Student: The target is cobalt-factor III methyltransferase: MVVVPGISAANAAASTLGAPLMHDYCVISLSDLMTDWEMIKKRLRCAGEGDFIVTLYNPKSKGRPDNIVEAQKILLEYKAPETPVGIVRNAKRANESYVITTLEKMCDEEIDMFSMVVIGNSKTYITEDHLKMITPRGYQL
The starting design is a 65-residue minibinder: GLDDTMEELSYEAYKAKKYGNPTLELIEQFRRLAEEARRQGDEDDAEMAMEYFYDVLYLYRKENQ

Predicted complex (target, then binder):
């Protein structure tokens, strides 16, 4: 065993996106190979209700193309549609790329199993140049 | 390349979970994919392949108790 998947990739994706993980966050795999989908949905609801920053690992694959759409629907019950979302492909590689979008629009973007999807909390904002995603630590800084 | 193979094998893992019949061949394919990814210096793909390797191995052991 080498590294717990998802934690390293989430930190790399955060660095690319700016500083989106500077508050309480969770890493949730959307792979239901070993975890029942009902449990994953419960985790998503808890994260939404608690206003967590949510990072999605293995968010979309050929066998599970719809899990990301269902995750979006669940989180939209708790998070504003305009919530910033960063999608990073191939974190830590030469062909790394990213896009910043919103929760309501994130499924319009190219997402594959090698993507990390970072969904902000209620305080997350996109910088004026539209290049970075920031979640402040405090309530009133 | 490695990403295409990973995507194809992950679909086989999904089918093994959904319809049963995880195989020793599939387990071996993930192990070889992890080895090839390491040879190419692609540690993220190697880690993902090993995750699938252990997952399919668990499904196989569960069905063959």
């Amino acid at each position: 065993m080498v590294v717990v998947p998802g934690i390293s990739a989430a930190n790399a994706a955060a660095s690319t996106l700016g500083a989106p993980l500077m508050h309480d966050y969770c890493v949730i795999s959307l792979s239901d190979l070993m975890t029942d989908w009902e449990m994953i949905k419960k985790r998503l609801r808890c994260a939404g209700e608690g206003d967590f920053i949510v990072t999605l690992y293995n968010p979309k694959s050929k066998g599970r193309p719809d899990n990301i759409v269902e995750a979006q629907k669940i989180l939209l019950e708790y998070k504003a549609p305009e919530t910033p979302v960063g999608i990073v492909r191939n974190a830590k590689r030469a062909n790394e790329s990213y896009v910043i979008t919103t929760l309501e629009k994130m499924c319009d973007e190219e997402i594959d199993m090698f993507s990390m999807v970072v969904i902000g909390n209620s305080k997350t904002y996109i910088t004026e140049d539209h290049l970075k995603m920031i979640t402040p630590r405090g309530y009133q800084l | 390349g490695l990403d295409d193979t990973m995507e194809e094998l992950s679909y086989e893992a999904y089918k093994a979970k959904k319809y049963g019949n995880p195989t020793l061949e599939l387990i071996e394919q993930f192990r070889r994919l992890a080895e090839e990814a390491r040879r190419q210096g692609d540690e993220d793909d190697a880690e993902m392949a090993m995750e699938y390797f252990y997952d399919v191995l668990y499904l196989y052991r569960k069905e063959n108790q």
Where is the site?

Tutor: It lies mostly in target loops, including Leu33, Met34, Ser61 to Arg64, Arg93, Met113 and Phe114, with Tyr57 on a strand. All structures and binding outcomes here are computed, not measured, and may be mistaken.

Student: The starting design has no reliable pose, so its contacts are unknown. Characterise the binding outcome of Tyr58Phe, in helix 3.

Tutor: Predicted binding is about unchanged, so Tyr58 stays. Phenylalanine rests against target Met34, and removing the hydroxyl brings no apparent benefit.

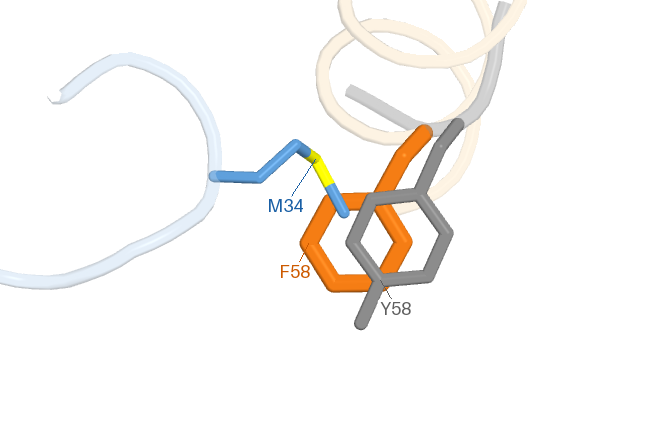
Tyr58Phe beside target Met34, with the old side chain gray, the new one orange and target residues blue. Each close-up shows one of several predicted models, with close polar atoms joined by dashes; the discussion ignores those that don't recur across predictions.

Student: Does Asp44Met, in the same unplaced helix, improve complementarity with the target?

Tutor: Yes, predicted binding improves greatly, and this becomes the working design. Met44 nestles against target Asn90, Ala91, Arg93 and Phe114, a patch that probably prefers a long nonpolar chain to a carboxylate.

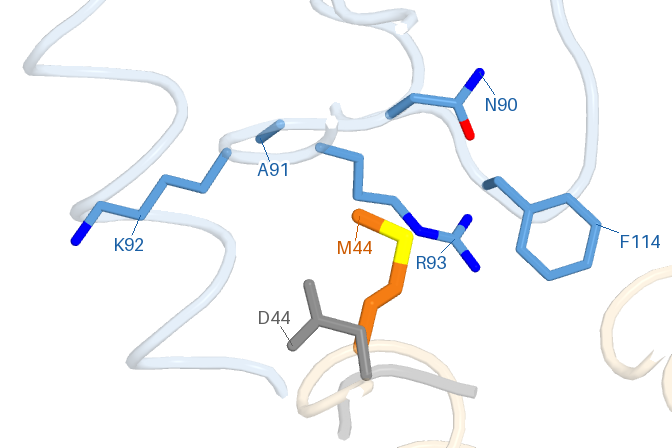
Asp44Met with target Asn90 to Arg93 and Phe114.

Student: Binder Ser10, in helix 1, touches target Met113. Is the Ser10Asp variant going to bind worse?

Tutor: Yes, far worse in the prediction. The design no longer has a dependable pose, so contacts cannot tell us why.

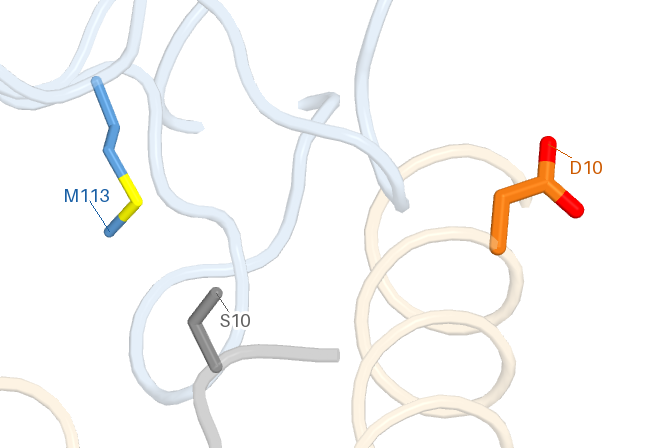
Ser10Asp overlaid on the earlier design's pose, near target Met113.

Student: Binder Glu51, in helix 3, touches and hydrogen-bonds to target Tyr57. Is binding lower or higher after Glu51Tyr?

Tutor: Lower, as modelled. Tyrosine lies against target Pro5 instead, which may not repay the lost hydrogen bond.

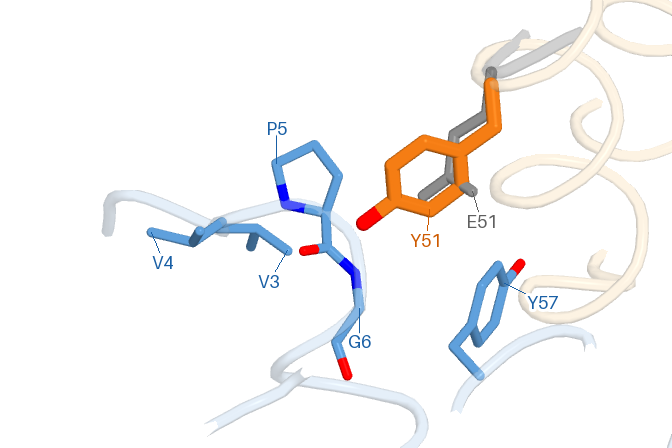
Glu51Tyr with target Val3 to Gly6 and Tyr57.

Student: Binder Asp45, in helix 3, forms a salt bridge with target Arg93. Characterise the outcome of Asp45Ile.

Tutor: Improved predicted binding, so Ile45 joins the working design. It packs against target Arg93 and Phe114. That nonpolar contact seems to outweigh losing the bridge, along with binder Tyr52's hydrogen bonds to target Asn58 and Arg64.

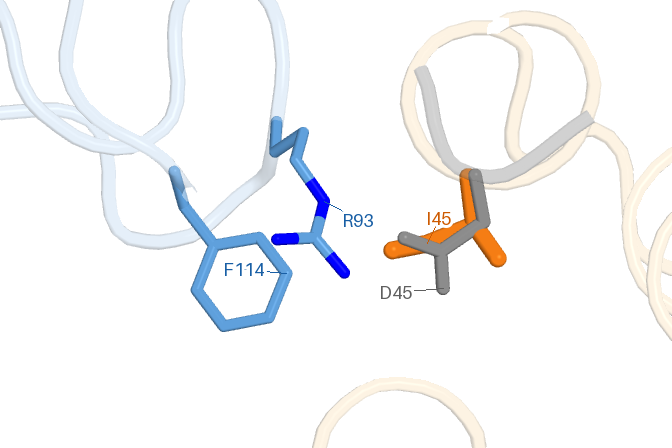
Asp45Ile with target Arg93 and Phe114.

Student: Binder Asp42, in a loop, also pairs with target Arg93. Does Asp42Trp improve complementarity?

Tutor: No, predicted binding worsens. Tryptophan touches that arginine but cannot balance its charge, and binder Asp3 loses its own bridge to it. Charge pairing probably matters more than bulk here.

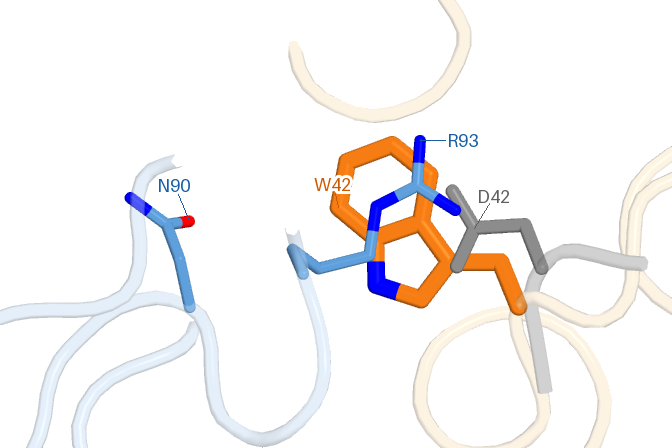
Asp42Trp with target Asn90 and Arg93.

Student: Binder Tyr14, in helix 1, lies against target Gly63 and Arg64. Will Tyr14Lys bind worse?

Tutor: Yes, it is expected to. Lysine hydrogen-bonds to the backbone of target Gly63, but the Arg64 contact goes, as does binder Lys17's bond to the backbone of target Asp32. A ring may suit this basic loop better than another positive charge.

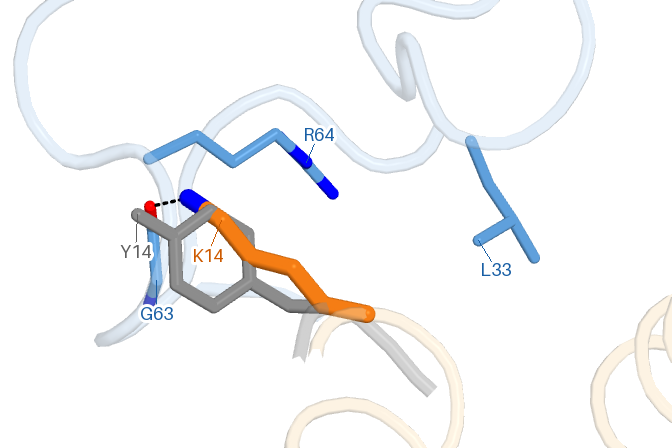
Tyr14Lys with target Leu33, Gly63 and Arg64.

Student: Binder Glu47, in helix 3, hydrogen-bonds to target Ser8. Is binding lower or higher after Glu47Arg?

Tutor: Neither; the prediction is essentially the same, and Glu47 stays. Arginine leans on target Pro5, suggesting that neither the hydrogen bond nor the negative charge is essential.

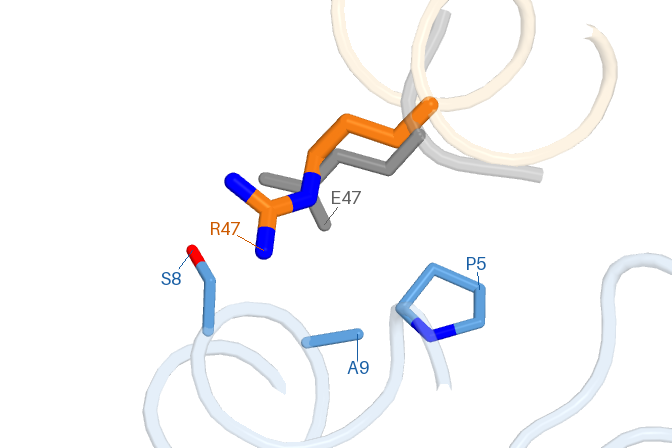
Glu47Arg with target Pro5, Ser8 and Ala9.

Student: Binder Ser10 still touches target Met113. Characterise Ser10Asp in the present working design.

Tutor: Improved predicted binding, and the mutation is kept. Asp10 retains that contact, hydrogen-bonds to target Ser61 and forms a salt bridge with target Arg64, to which binder Tyr52 bonds again. Only Ile45 distinguishes this from the earlier Ser10Asp design, so its packing may steady the pose enough for these polar contacts to pay off.

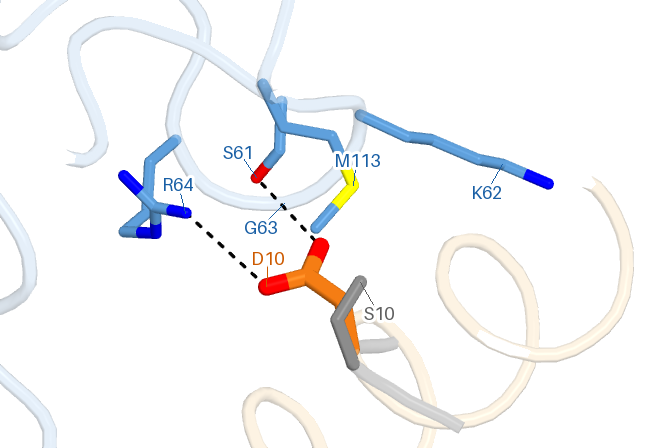
Ser10Asp with target Ser61 to Arg64 and Met113.

Student: Binder Ile45 sits against target Arg93 and Phe114. Does Ile45Glu improve complementarity?

Tutor: No, predicted binding worsens sharply. There is no trustworthy pose to inspect, but as with aspartate, an acid probably suits target Phe114 less well than isoleucine does.

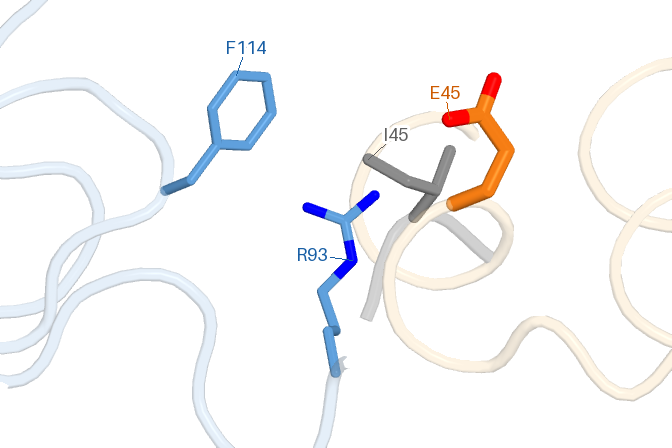
Ile45Glu overlaid on the earlier design's pose, near target Arg93 and Phe114.

Student: Binder Glu47 now only grazes target Pro5 and Ser8. Is Glu47Asn going to bind worse?

Tutor: No, about equally in the prediction, so it is not adopted. Asparagine meets target Pro5, apparently a contact of little consequence.

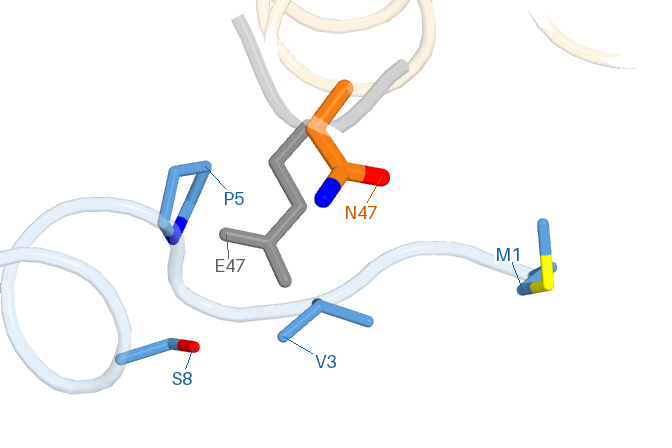
Glu47Asn with target Met1, Val3, Pro5 and Ser8.

Student: Binder Met44 contacts target Asn90, Ala91, Arg93 and Phe114. Is binding lower or higher after Met44Asp?

Tutor: Much lower, as computed. The pose shifts, and aspartate hardly reaches target Ala91 and Arg93. It is probably too short and polar to fill this space, despite the nearby positive charge.

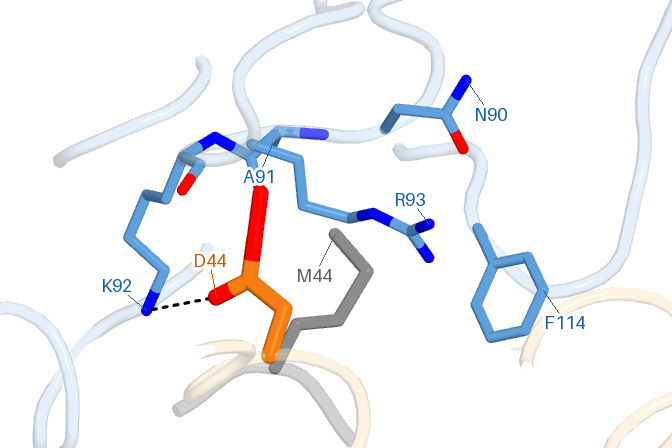
Met44Asp with target Asn90 to Arg93 and Phe114.

Student: Back at binder Glu47, with its glancing contacts to target Pro5 and Ser8, characterise Glu47Phe.

Tutor: Essentially unchanged predicted binding, so Glu47 remains. The ring rests on target Pro5, and binder Tyr52 gains a hydrogen bond to target Asn58. With acidic, basic, polar and aromatic residues faring alike, position 47 looks peripheral.

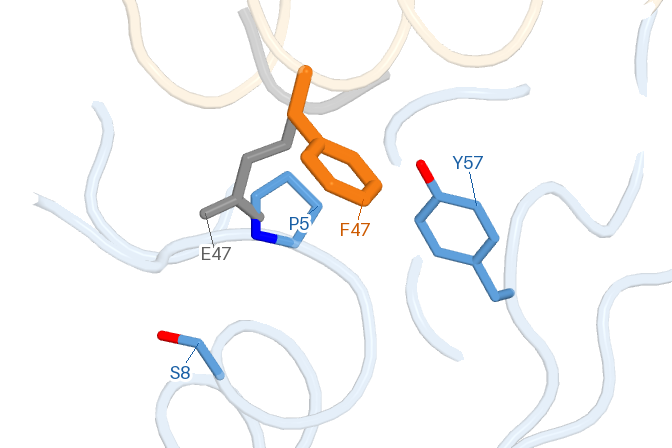
Glu47Phe with target Pro5, Ser8 and Tyr57.

Student: Binder Met44 still occupies the patch by target Ala91, Arg93 and Phe114. Does Met44Tyr improve complementarity?

Tutor: Yes, predicted binding improves, and Tyr44 enters the working design. It keeps target Arg93 and Phe114 while trading Asn90 and Ala91 for Ala9 and Tyr57. Binder Met48 gains packing against target Tyr57 and Asn58, and binder Tyr52 hydrogen-bonds to the latter. The ring probably fills the space more fully and helps seat helix 3.

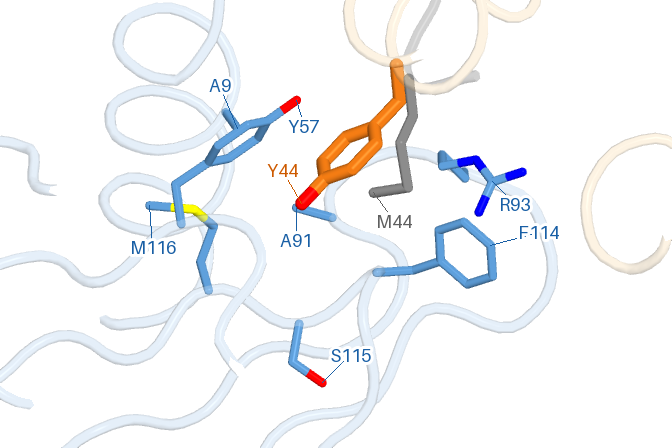
Met44Tyr with target Ala9, Tyr57, Ala91, Arg93 and Phe114 to Met116.

Student: Binder Tyr11, in helix 1, covers target Lys62 and Gly63. Will Tyr11Ile bind worse?

Tutor: Yes, worse as modelled. Isoleucine reaches only target Lys62, and binder Asp10 loses its bridge to target Arg64. New polar contacts, including a bridge from binder Glu7 to target Lys62, apparently do not compensate.

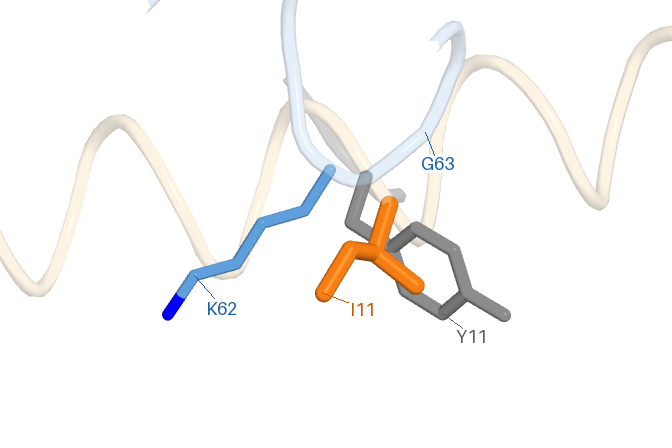
Tyr11Ile with target Lys62 and Gly63.

Student: Binder Tyr52, in helix 3, touches target Leu33 and hydrogen-bonds to target Asn58 and Arg64. Is binding lower or higher after Tyr52Leu?

Tutor: It is predicted to be far lower, with no reliable pose. Leucine's side chain can form neither bond, a plausible cause, though losing the ring may matter too.

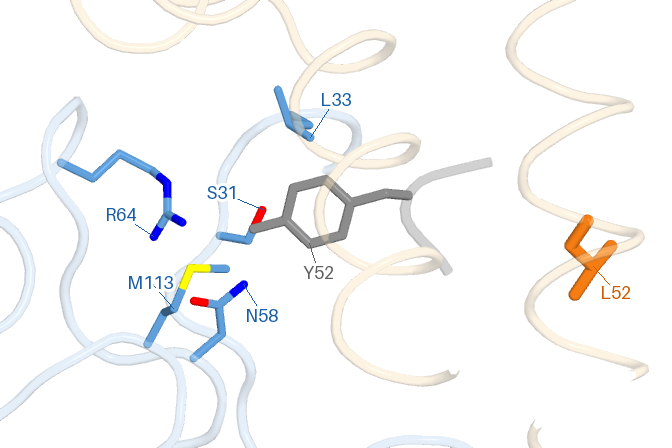
Tyr52Leu overlaid on the earlier design's pose, near target Leu33, Asn58 and Arg64.

Student: Binder Met48, in helix 3, sits among target Tyr57, Asn58, Met113 and Phe114. Characterise Met48Ile.

Tutor: Severely impaired binding is predicted. Isoleucine merely brushes target Asn58 and Met113, and binder Tyr44 and Tyr52 each lose a contact. Although also hydrophobic, its shorter, branched chain probably lacks methionine's reach and flexibility.

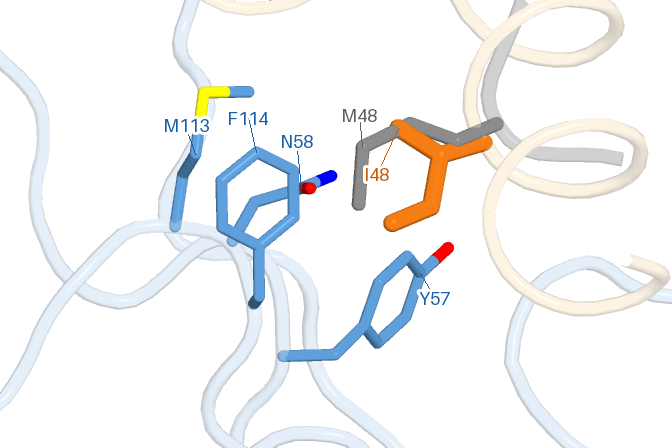
Met48Ile with target Tyr57, Asn58, Met113 and Phe114.

Student: Returning to binder Tyr11, against target Lys62 and Gly63, does Tyr11Trp improve complementarity?

Tutor: No, predicted binding worsens greatly. Tryptophan touches the same residues, so local contacts do not explain it. Binder Tyr44 and Met48 both lose target Tyr57, suggesting that the larger ring unsettles helix 3 from a distance.

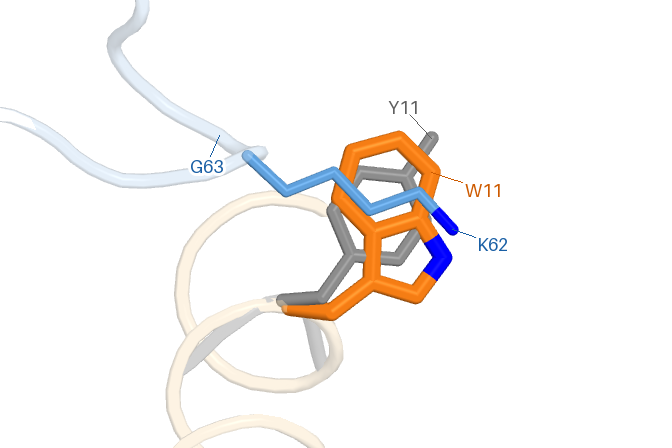
Tyr11Trp with target Lys62 and Gly63.

Student: Which design ranks highest overall?

Tutor: Ser10Asp+Asp44Tyr+Asp45Ile, which has a confidently modelled interface and far better predicted binding than the start. Its sequence is: GLDDTMEELDYEAYKAKKYGNPTLELIEQFRRLAEEARRQGDEYIAEMAMEYFYDVLYLYRKENQ

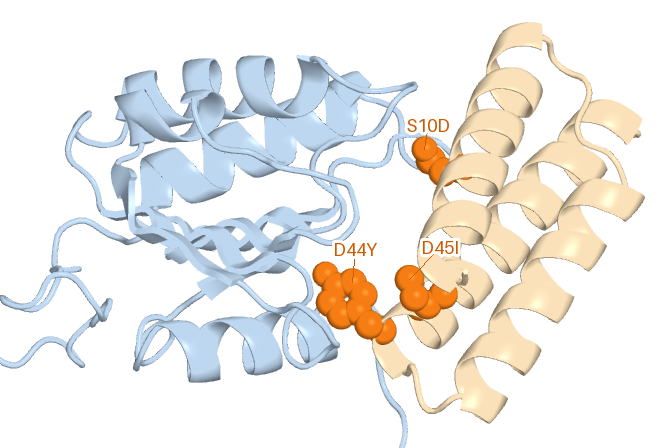
The final complex, with the target pale blue, the binder pale orange and the Ser10Asp+Asp44Tyr+Asp45Ile side chains as orange spheres.

Student: What does this target want from a binder?

Tutor: The predictions favor a largely nonpolar face on helix 3 against the target's Tyr57, Arg93, Met113 and Phe114. That means tyrosine ahead of methionine at 44, isoleucine at 45 and flexible methionine at 48. Beside them, binder Tyr52 supplies both a ring and hydrogen bonds.

Around that core, they favor binder Asp42 paired with target Arg93 and, once Ile45 is present, binder Asp10 paired with target Arg64. Tyrosines at 11 and 14 suit the target loop around Gly63. Binder position 47 is tolerant, and 58 accepts tyrosine or phenylalanine.

They disfavor acids at binder positions 44 and 45, even with an arginine nearby, and aromatic replacements for Asp42 or Glu51. They also disfavor lysine at 14, branched aliphatic residues at 11, 48 or 52, and tryptophan at 11, so shape appears to count as much as hydrophobicity.